Side-chain edits in a nanobody modeled against a Bacteroidota TetR regulatory protein

The binder covers a mostly helical surface of the regulatory protein TetR from Bacteroidota, where nonpolar side chains lie among charged ones beside a short acidic loop. All structures here are modeled, and every effect on binding is a prediction, not a measurement.

Target sequence: MTKSQKAILESAKALFWKYGLKKVTVEEICEQADVSKMTFYRRFVNKEHAAEEILEAILEDNLRRYSAIMDEKKPFPEKINEVLKLKHQESKNISKEFINEILTEDGSALSELVEKHTLKSYKVMIADFEKAKKEGWVRKDLKPEFIMDMLGVIRTKMQDEHFLKMFKSIDEAIMELSNFFFYGIFVKR

Starting nanobody sequence: QVQLVESGGGLVQPGGSLRLSCAASGFTVGDYGTGWFRQDPGKEREFVAALRMFSDITAYADSVKGRFTISRDNAKNTLYLQMNNPKPEDTAVYYCARLPIFSTDLKTAKPRYWGQGTQVTVSS

Numbering is sequential along each chain and follows no antibody scheme. Edits are always in the binder, and the partners they contact belong to the target. Each variant is built on and compared with the template, the best design so far, which is initially the starting nanobody.

In D31P+R112E, CDR1 loses Asp31, which forms a salt bridge with Lys123, and CDR3 loses Arg112, which hydrogen-bonds to the Asp106 backbone. The predicted verdict is greatly reduced binding. No reliable pose emerges, but proline cannot form the bridge, and glutamate may be repelled by the acidic loop.

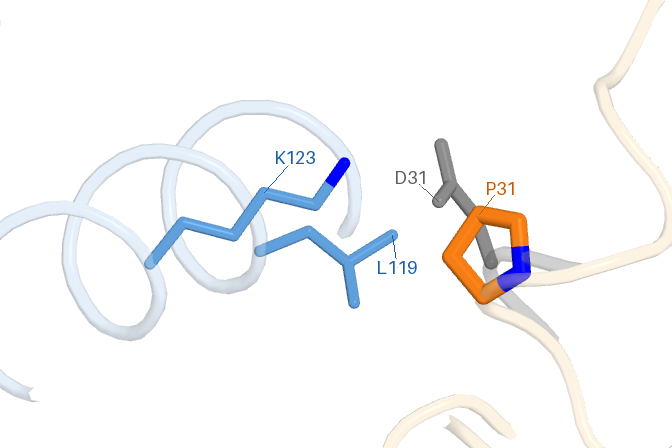
D31P near target Leu119 and Lys123, laid onto the earlier design's pose, with the old side chain gray, the new one orange and target residues blue. The close-ups each come from a single predicted structure, whose polar contacts are dashed; the text counts only contacts that most of the models share.

D31I+I57Y replaces the same aspartate and CDR2 Ile57, which rests against Glu145. The variant's affinity is estimated to be lower than the template's. Its placement is uncertain, though isoleucine has no charge to offer Lys123.

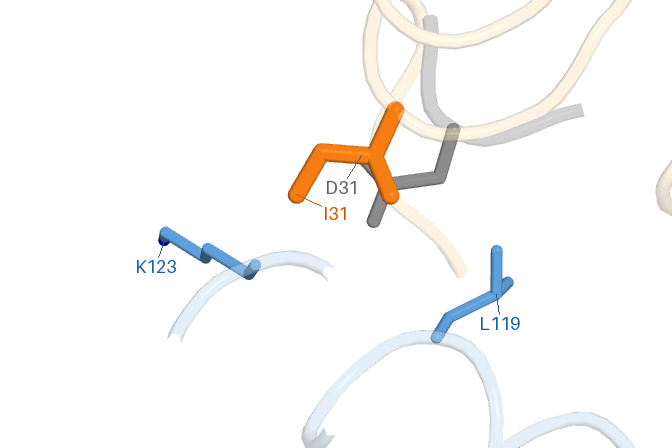
D31I with target Leu119 and Lys123.

F54L+T104I changes CDR2 Phe54, which packs against Met148, and CDR3 Thr104, which only grazes Asp149, Gly152 and Val153. Versus the template, it is predicted to bind far better. Leu54 settles against Leu119 and Tyr122, Ile104 packs on Gly152 and Val153, and binder Arg52 and Met53 take over Met148. Closer nonpolar packing probably outweighs a lost backbone hydrogen bond to Glu105, although neither edit is tested alone. This variant becomes the template.

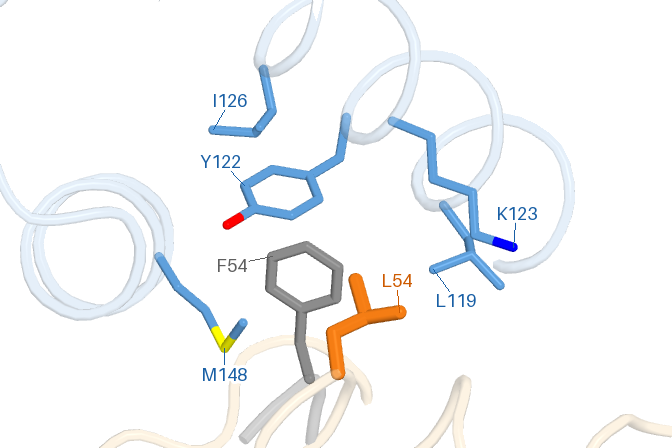
F54L with target Leu119, Tyr122, Lys123, Ile126 and Met148.

I57H+F102V alters Ile57, still against Glu145, and CDR3 Phe102, which spans Thr118, Tyr122, Met148, Leu151, Gly152 and Arg155. With these edits, the binder likely ranks below the template. His57 finds no stable partner and Val102 retains only Arg155, suggesting that valine is too short to fill this largely nonpolar site.

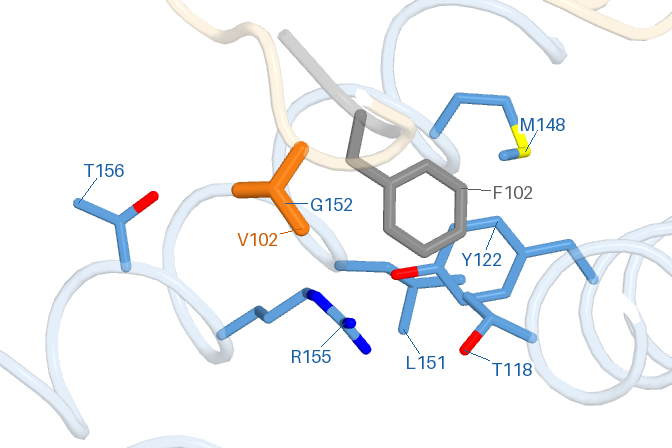
F102V with target Thr118, Tyr122, Met148, Leu151, Gly152, Arg155 and Thr156.

Y32I+R112M replaces CDR1 Tyr32, which lies on Leu119, and Arg112, now hydrogen-bonded to the Glu105 backbone and packed against Glu105 and Asp106. The model estimates that binding is greatly diminished. Ile32 still reaches Leu119, but binder Asp31 and Leu54 lose it. Met112 touches only Asp106 and lacks the charge and hydrogen-bond donors that probably suit this loop.

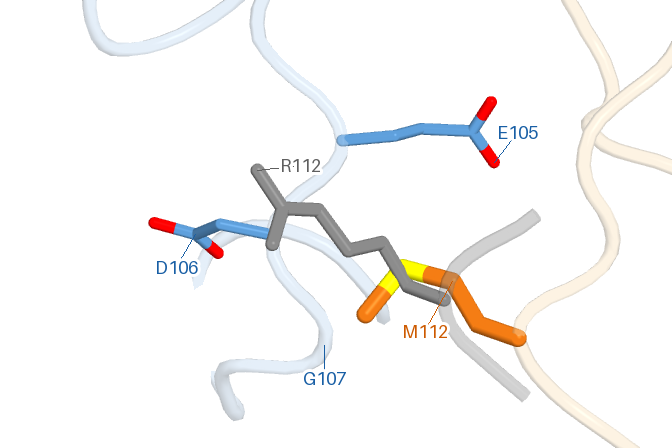
R112M with target Glu105, Asp106 and Gly107.

P100H+I104K changes CDR3 Pro100, which skims Glu105, and Ile104, seated on Gly152 and Val153. The computed verdict is reduced binding. His100 gains packing against Glu105 and Glu115, whereas Lys104 merely brushes Thr156. A charged side chain seems a poor match for the nonpolar patch it vacates.

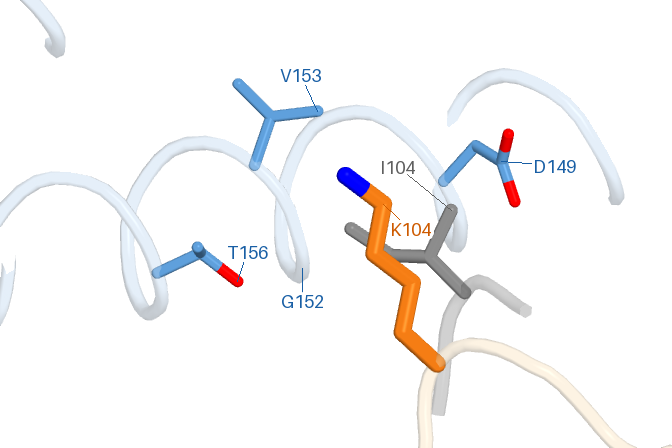
I104K with target Asp149, Gly152, Val153 and Thr156.

Y32S+F102D exchanges the ring on Leu119 and the ring in the site around Leu151. Affinity is estimated to be far lower than the template's. Ser32 makes no lasting contact, and Asp102 touches only Arg155. Both small polar residues probably leave nonpolar surface uncovered.

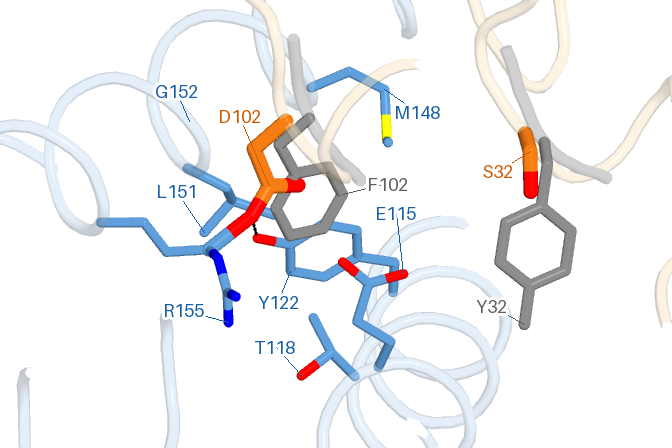
F102D and Y32S with target Glu115, Thr118, Tyr122, Met148, Leu151, Gly152 and Arg155.

Y32D+F102T replaces the same two rings, with the same partners. Versus the template, it is expected to bind far worse. Asp32 hardly reaches Leu119, and Thr102 hardly reaches Arg155. Binder Met53 picks up Leu119 and Tyr122, apparently too little to replace the lost packing.

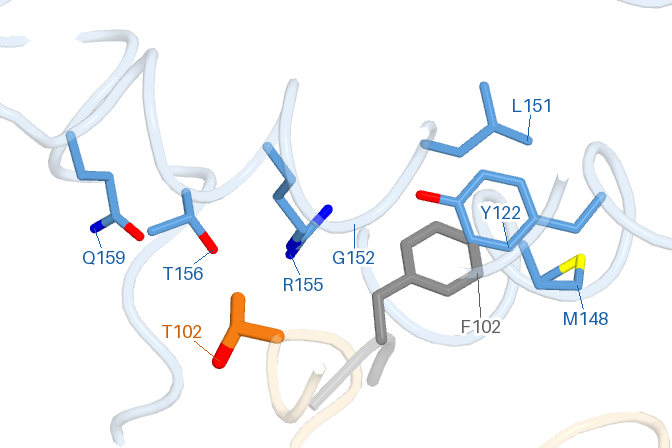
F102T with target Tyr122, Met148, Leu151, Gly152, Arg155, Thr156 and Gln159.

D31E+R52I alters two salt-bridging residues: Asp31 pairs with Lys123 and touches Leu119, while CDR2 Arg52 pairs with Asp149 and touches Met148. With these edits, the binder likely ranks below the template. Glu31 keeps its bridge but leaves Leu119, and Ile52 holds neither partner. The missing charge opposite Asp149 is a plausible cause.

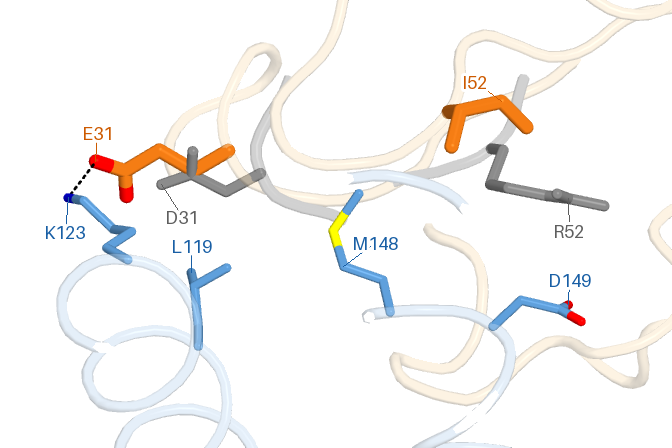
D31E and R52I with target Leu119, Lys123, Met148 and Asp149.

D31Y+I57V changes the residue facing Leu119 and Lys123 and the one against Glu145. The model estimates a large loss of binding. It yields no dependable pose, so removal of the charge opposite Lys123 is only a possible explanation.

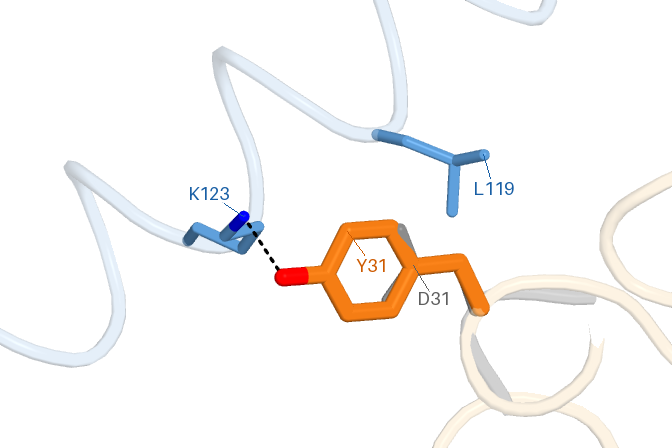
D31Y with target Leu119 and Lys123.

R52H+I57Y replaces the CDR2 residues that contact Met148, Asp149 and Glu145. The predicted verdict is greatly reduced binding. His52 keeps Met148 but forms no salt bridge, and Tyr57 has no steady partner. Histidine, shorter and mostly neutral, is probably a poor counterpart for Asp149.

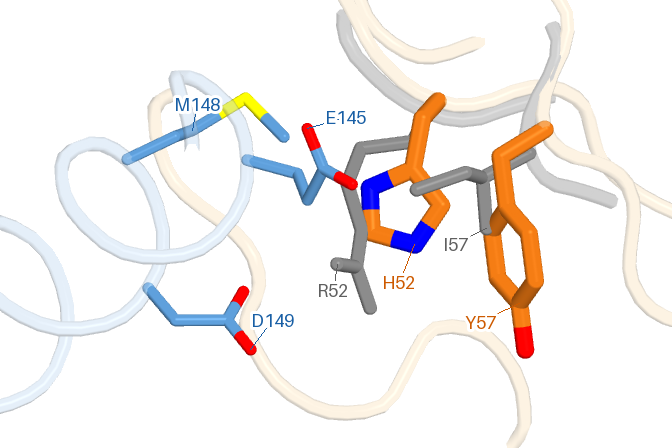
R52H and I57Y with target Glu145, Met148 and Asp149.

R52K+P100E changes Arg52, on Met148 and Asp149, and Pro100, at the edge of Glu105. Affinity is estimated to be higher than the template's. Lys52 preserves both contacts, while Glu100 forms a salt bridge with Arg155 despite approaching the like-charged Glu115. Binder Lys110 also pairs with Asp106, and binder Ile101 gains a backbone hydrogen bond to Glu115. These polar contacts may explain the gain, which cannot be assigned to either edit. Both are carried into the new template.

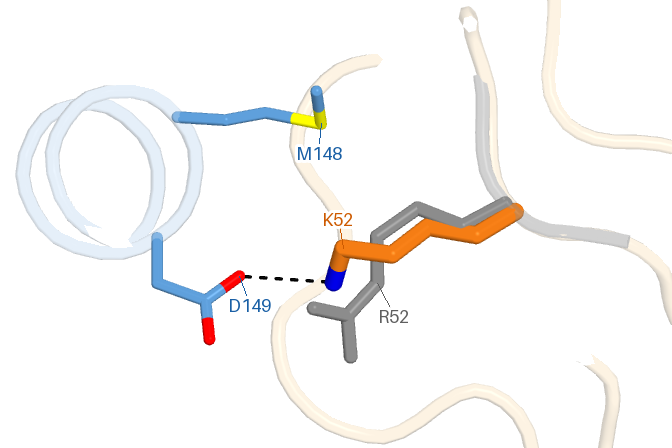
R52K with target Met148 and Asp149.

L54Y+R112L replaces Leu54, on Leu119 and Tyr122, and Arg112, which now bridges to Glu115 and hydrogen-bonds to Ser111 and the Leu103 backbone. Versus the template, it is predicted to bind far worse. The pose is unresolved, but leucine cannot supply those polar bonds, and tyrosine may be too bulky.

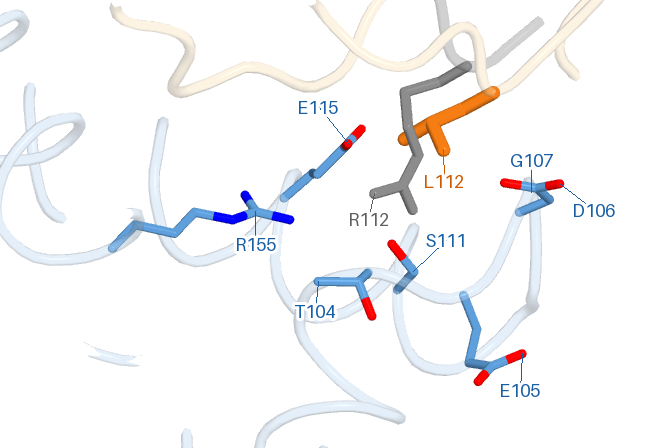
R112L with target Thr104, Glu105, Asp106, Gly107, Ser111, Glu115 and Arg155.

D31I+I57Y returns on this template, where Asp31 holds Leu119 and Lys123 and Ile57 only grazes Glu145. With these edits, the binder likely ranks far below the template. Ile31 scarcely meets either partner, Tyr57 makes no stable contact, and binder Glu100 loses its bridge to Arg155. The two missing salt bridges probably contribute.

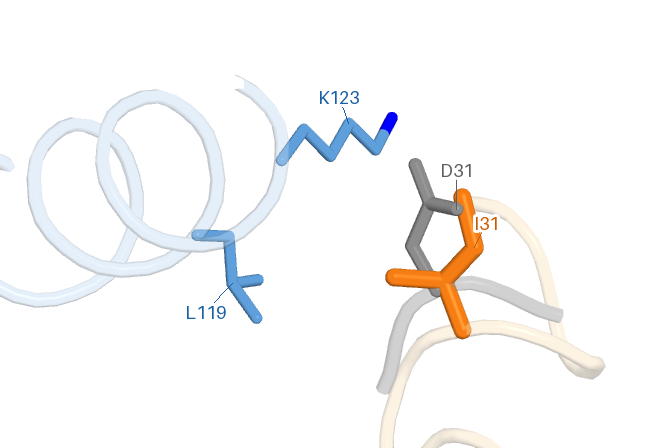
D31I with target Leu119 and Lys123.

K110D+Y113T changes CDR3 Lys110, which pairs with Asp106 and hydrogen-bonds to the target's Thr104 backbone, and Tyr113, which packs on and hydrogen-bonds to Glu112. The model estimates that binding is diminished. Asp110 places a negative charge beside Asp106, and Thr113 loses touch with the target. Repulsion and shorter reach are both plausible causes.

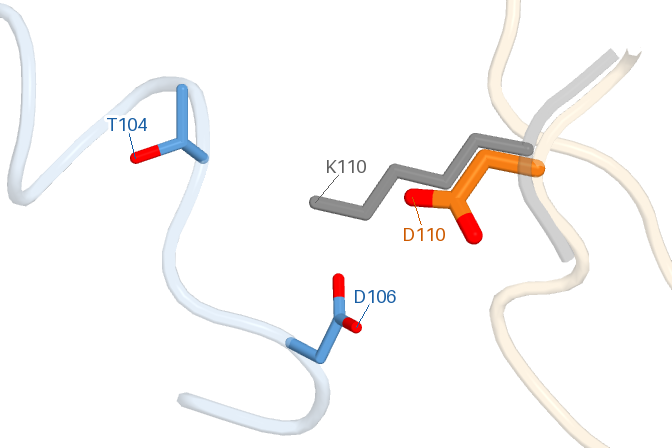
K110D with target Thr104 and Asp106.

I57K+F102L alters Ile57, marginally touching Glu145, and Phe102, now against Thr118, Tyr122, Met148 and Leu151. The computed verdict is improved binding. Lys57 still only brushes Glu145, and Leu102 packs on Thr118 and Leu151, while binder Leu54 gains Met148 and binder Ile101 regains Leu119. Leucine may let its neighbors fit better, and lysine may benefit from nearby acidic residues, but the contacts do not settle this. The variant becomes the template.

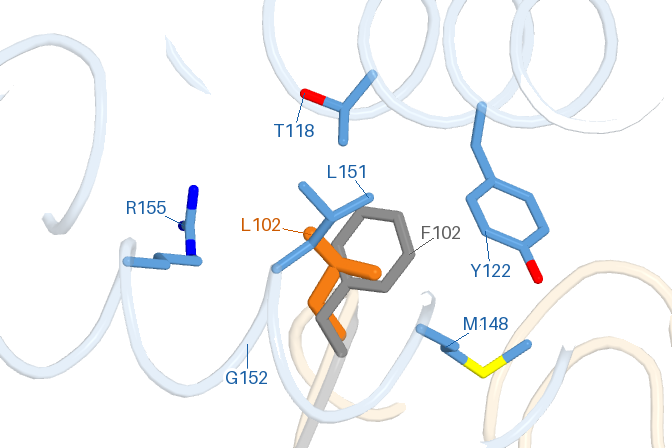
F102L with target Thr118, Tyr122, Met148, Leu151, Gly152 and Arg155.

Y32L+R112Y replaces Tyr32, on Leu119, and Arg112, which bonds to Glu115, Ser111 and the backbones of Leu103 and Glu105. Affinity is estimated to be far lower than the template's. No credible pose is found, though tyrosine could hardly reproduce arginine's network of polar bonds.

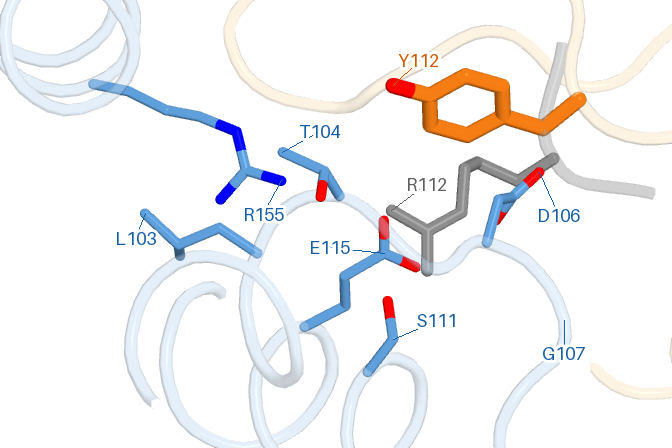
R112Y with target Leu103, Thr104, Asp106, Gly107, Ser111, Glu115 and Arg155.

L99Y+I101L changes CDR3 Leu99, which skims Glu115, and Ile101, which packs against Glu115, Thr118, Leu119 and Arg155 and hydrogen-bonds to Glu115 through its backbone. Versus the template, it is predicted to bind far worse. Tyr99 has no steady partner, Leu101 keeps everything except Arg155, and binder Glu100 sits near the like-charged Asp106 and Glu115. The loop may have shifted, but these modest changes do not fully explain so large a drop.

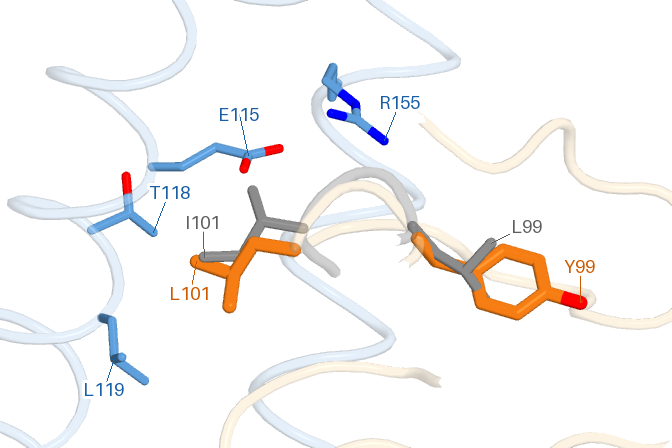
I101L and L99Y with target Glu115, Thr118, Leu119 and Arg155.

The best design overall carries R52K+F54L+I57K+P100E+F102L+T104I. It has a confidently modeled interface and is predicted to bind far better than the starting nanobody.

Final sequence: QVQLVESGGGLVQPGGSLRLSCAASGFTVGDYGTGWFRQDPGKEREFVAALKMLSDKTAYADSVKGRFTISRDNAKNTLYLQMNNPKPEDTAVYYCARLEILSIDLKTAKPRYWGQGTQVTVSS

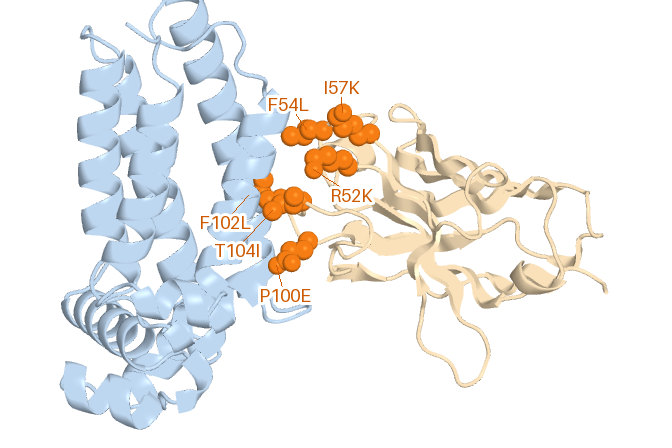
The final complex, with the target pale blue, the binder pale orange and side chains that differ from the start shown as orange spheres.

The predictions favor a nonpolar center bordered by matched charges, although paired edits leave each position's share uncertain. In the center, they favor binder Leu54 against Leu119, Tyr122 and Met148, Leu102 against Thr118 and Leu151, and Ile104 over Gly152 and Val153. Binder Tyr32 and Ile101 are retained on Leu119, and Met53 covers Met148.

Around this center, the favored binder presents Asp31 to Lys123, Glu100 to Arg155, and lysine or arginine at position 52 to Asp149. The target's acidic stretch is met by binder Lys110 at Asp106, Arg112 at Glu115 and the nearby backbone, and Tyr113 at Glu112. Binder Arg98, never edited, bridges to both Glu112 and Glu115. Position 57 carries lysine but makes little direct contact.

The predictions disfavor variants with short or polar side chains at binder positions 32 and 102, lysine at 104, neutral residues at 31 or 52, or an acidic residue facing Asp106. Every variant that replaces Arg112 is also predicted to bind far worse.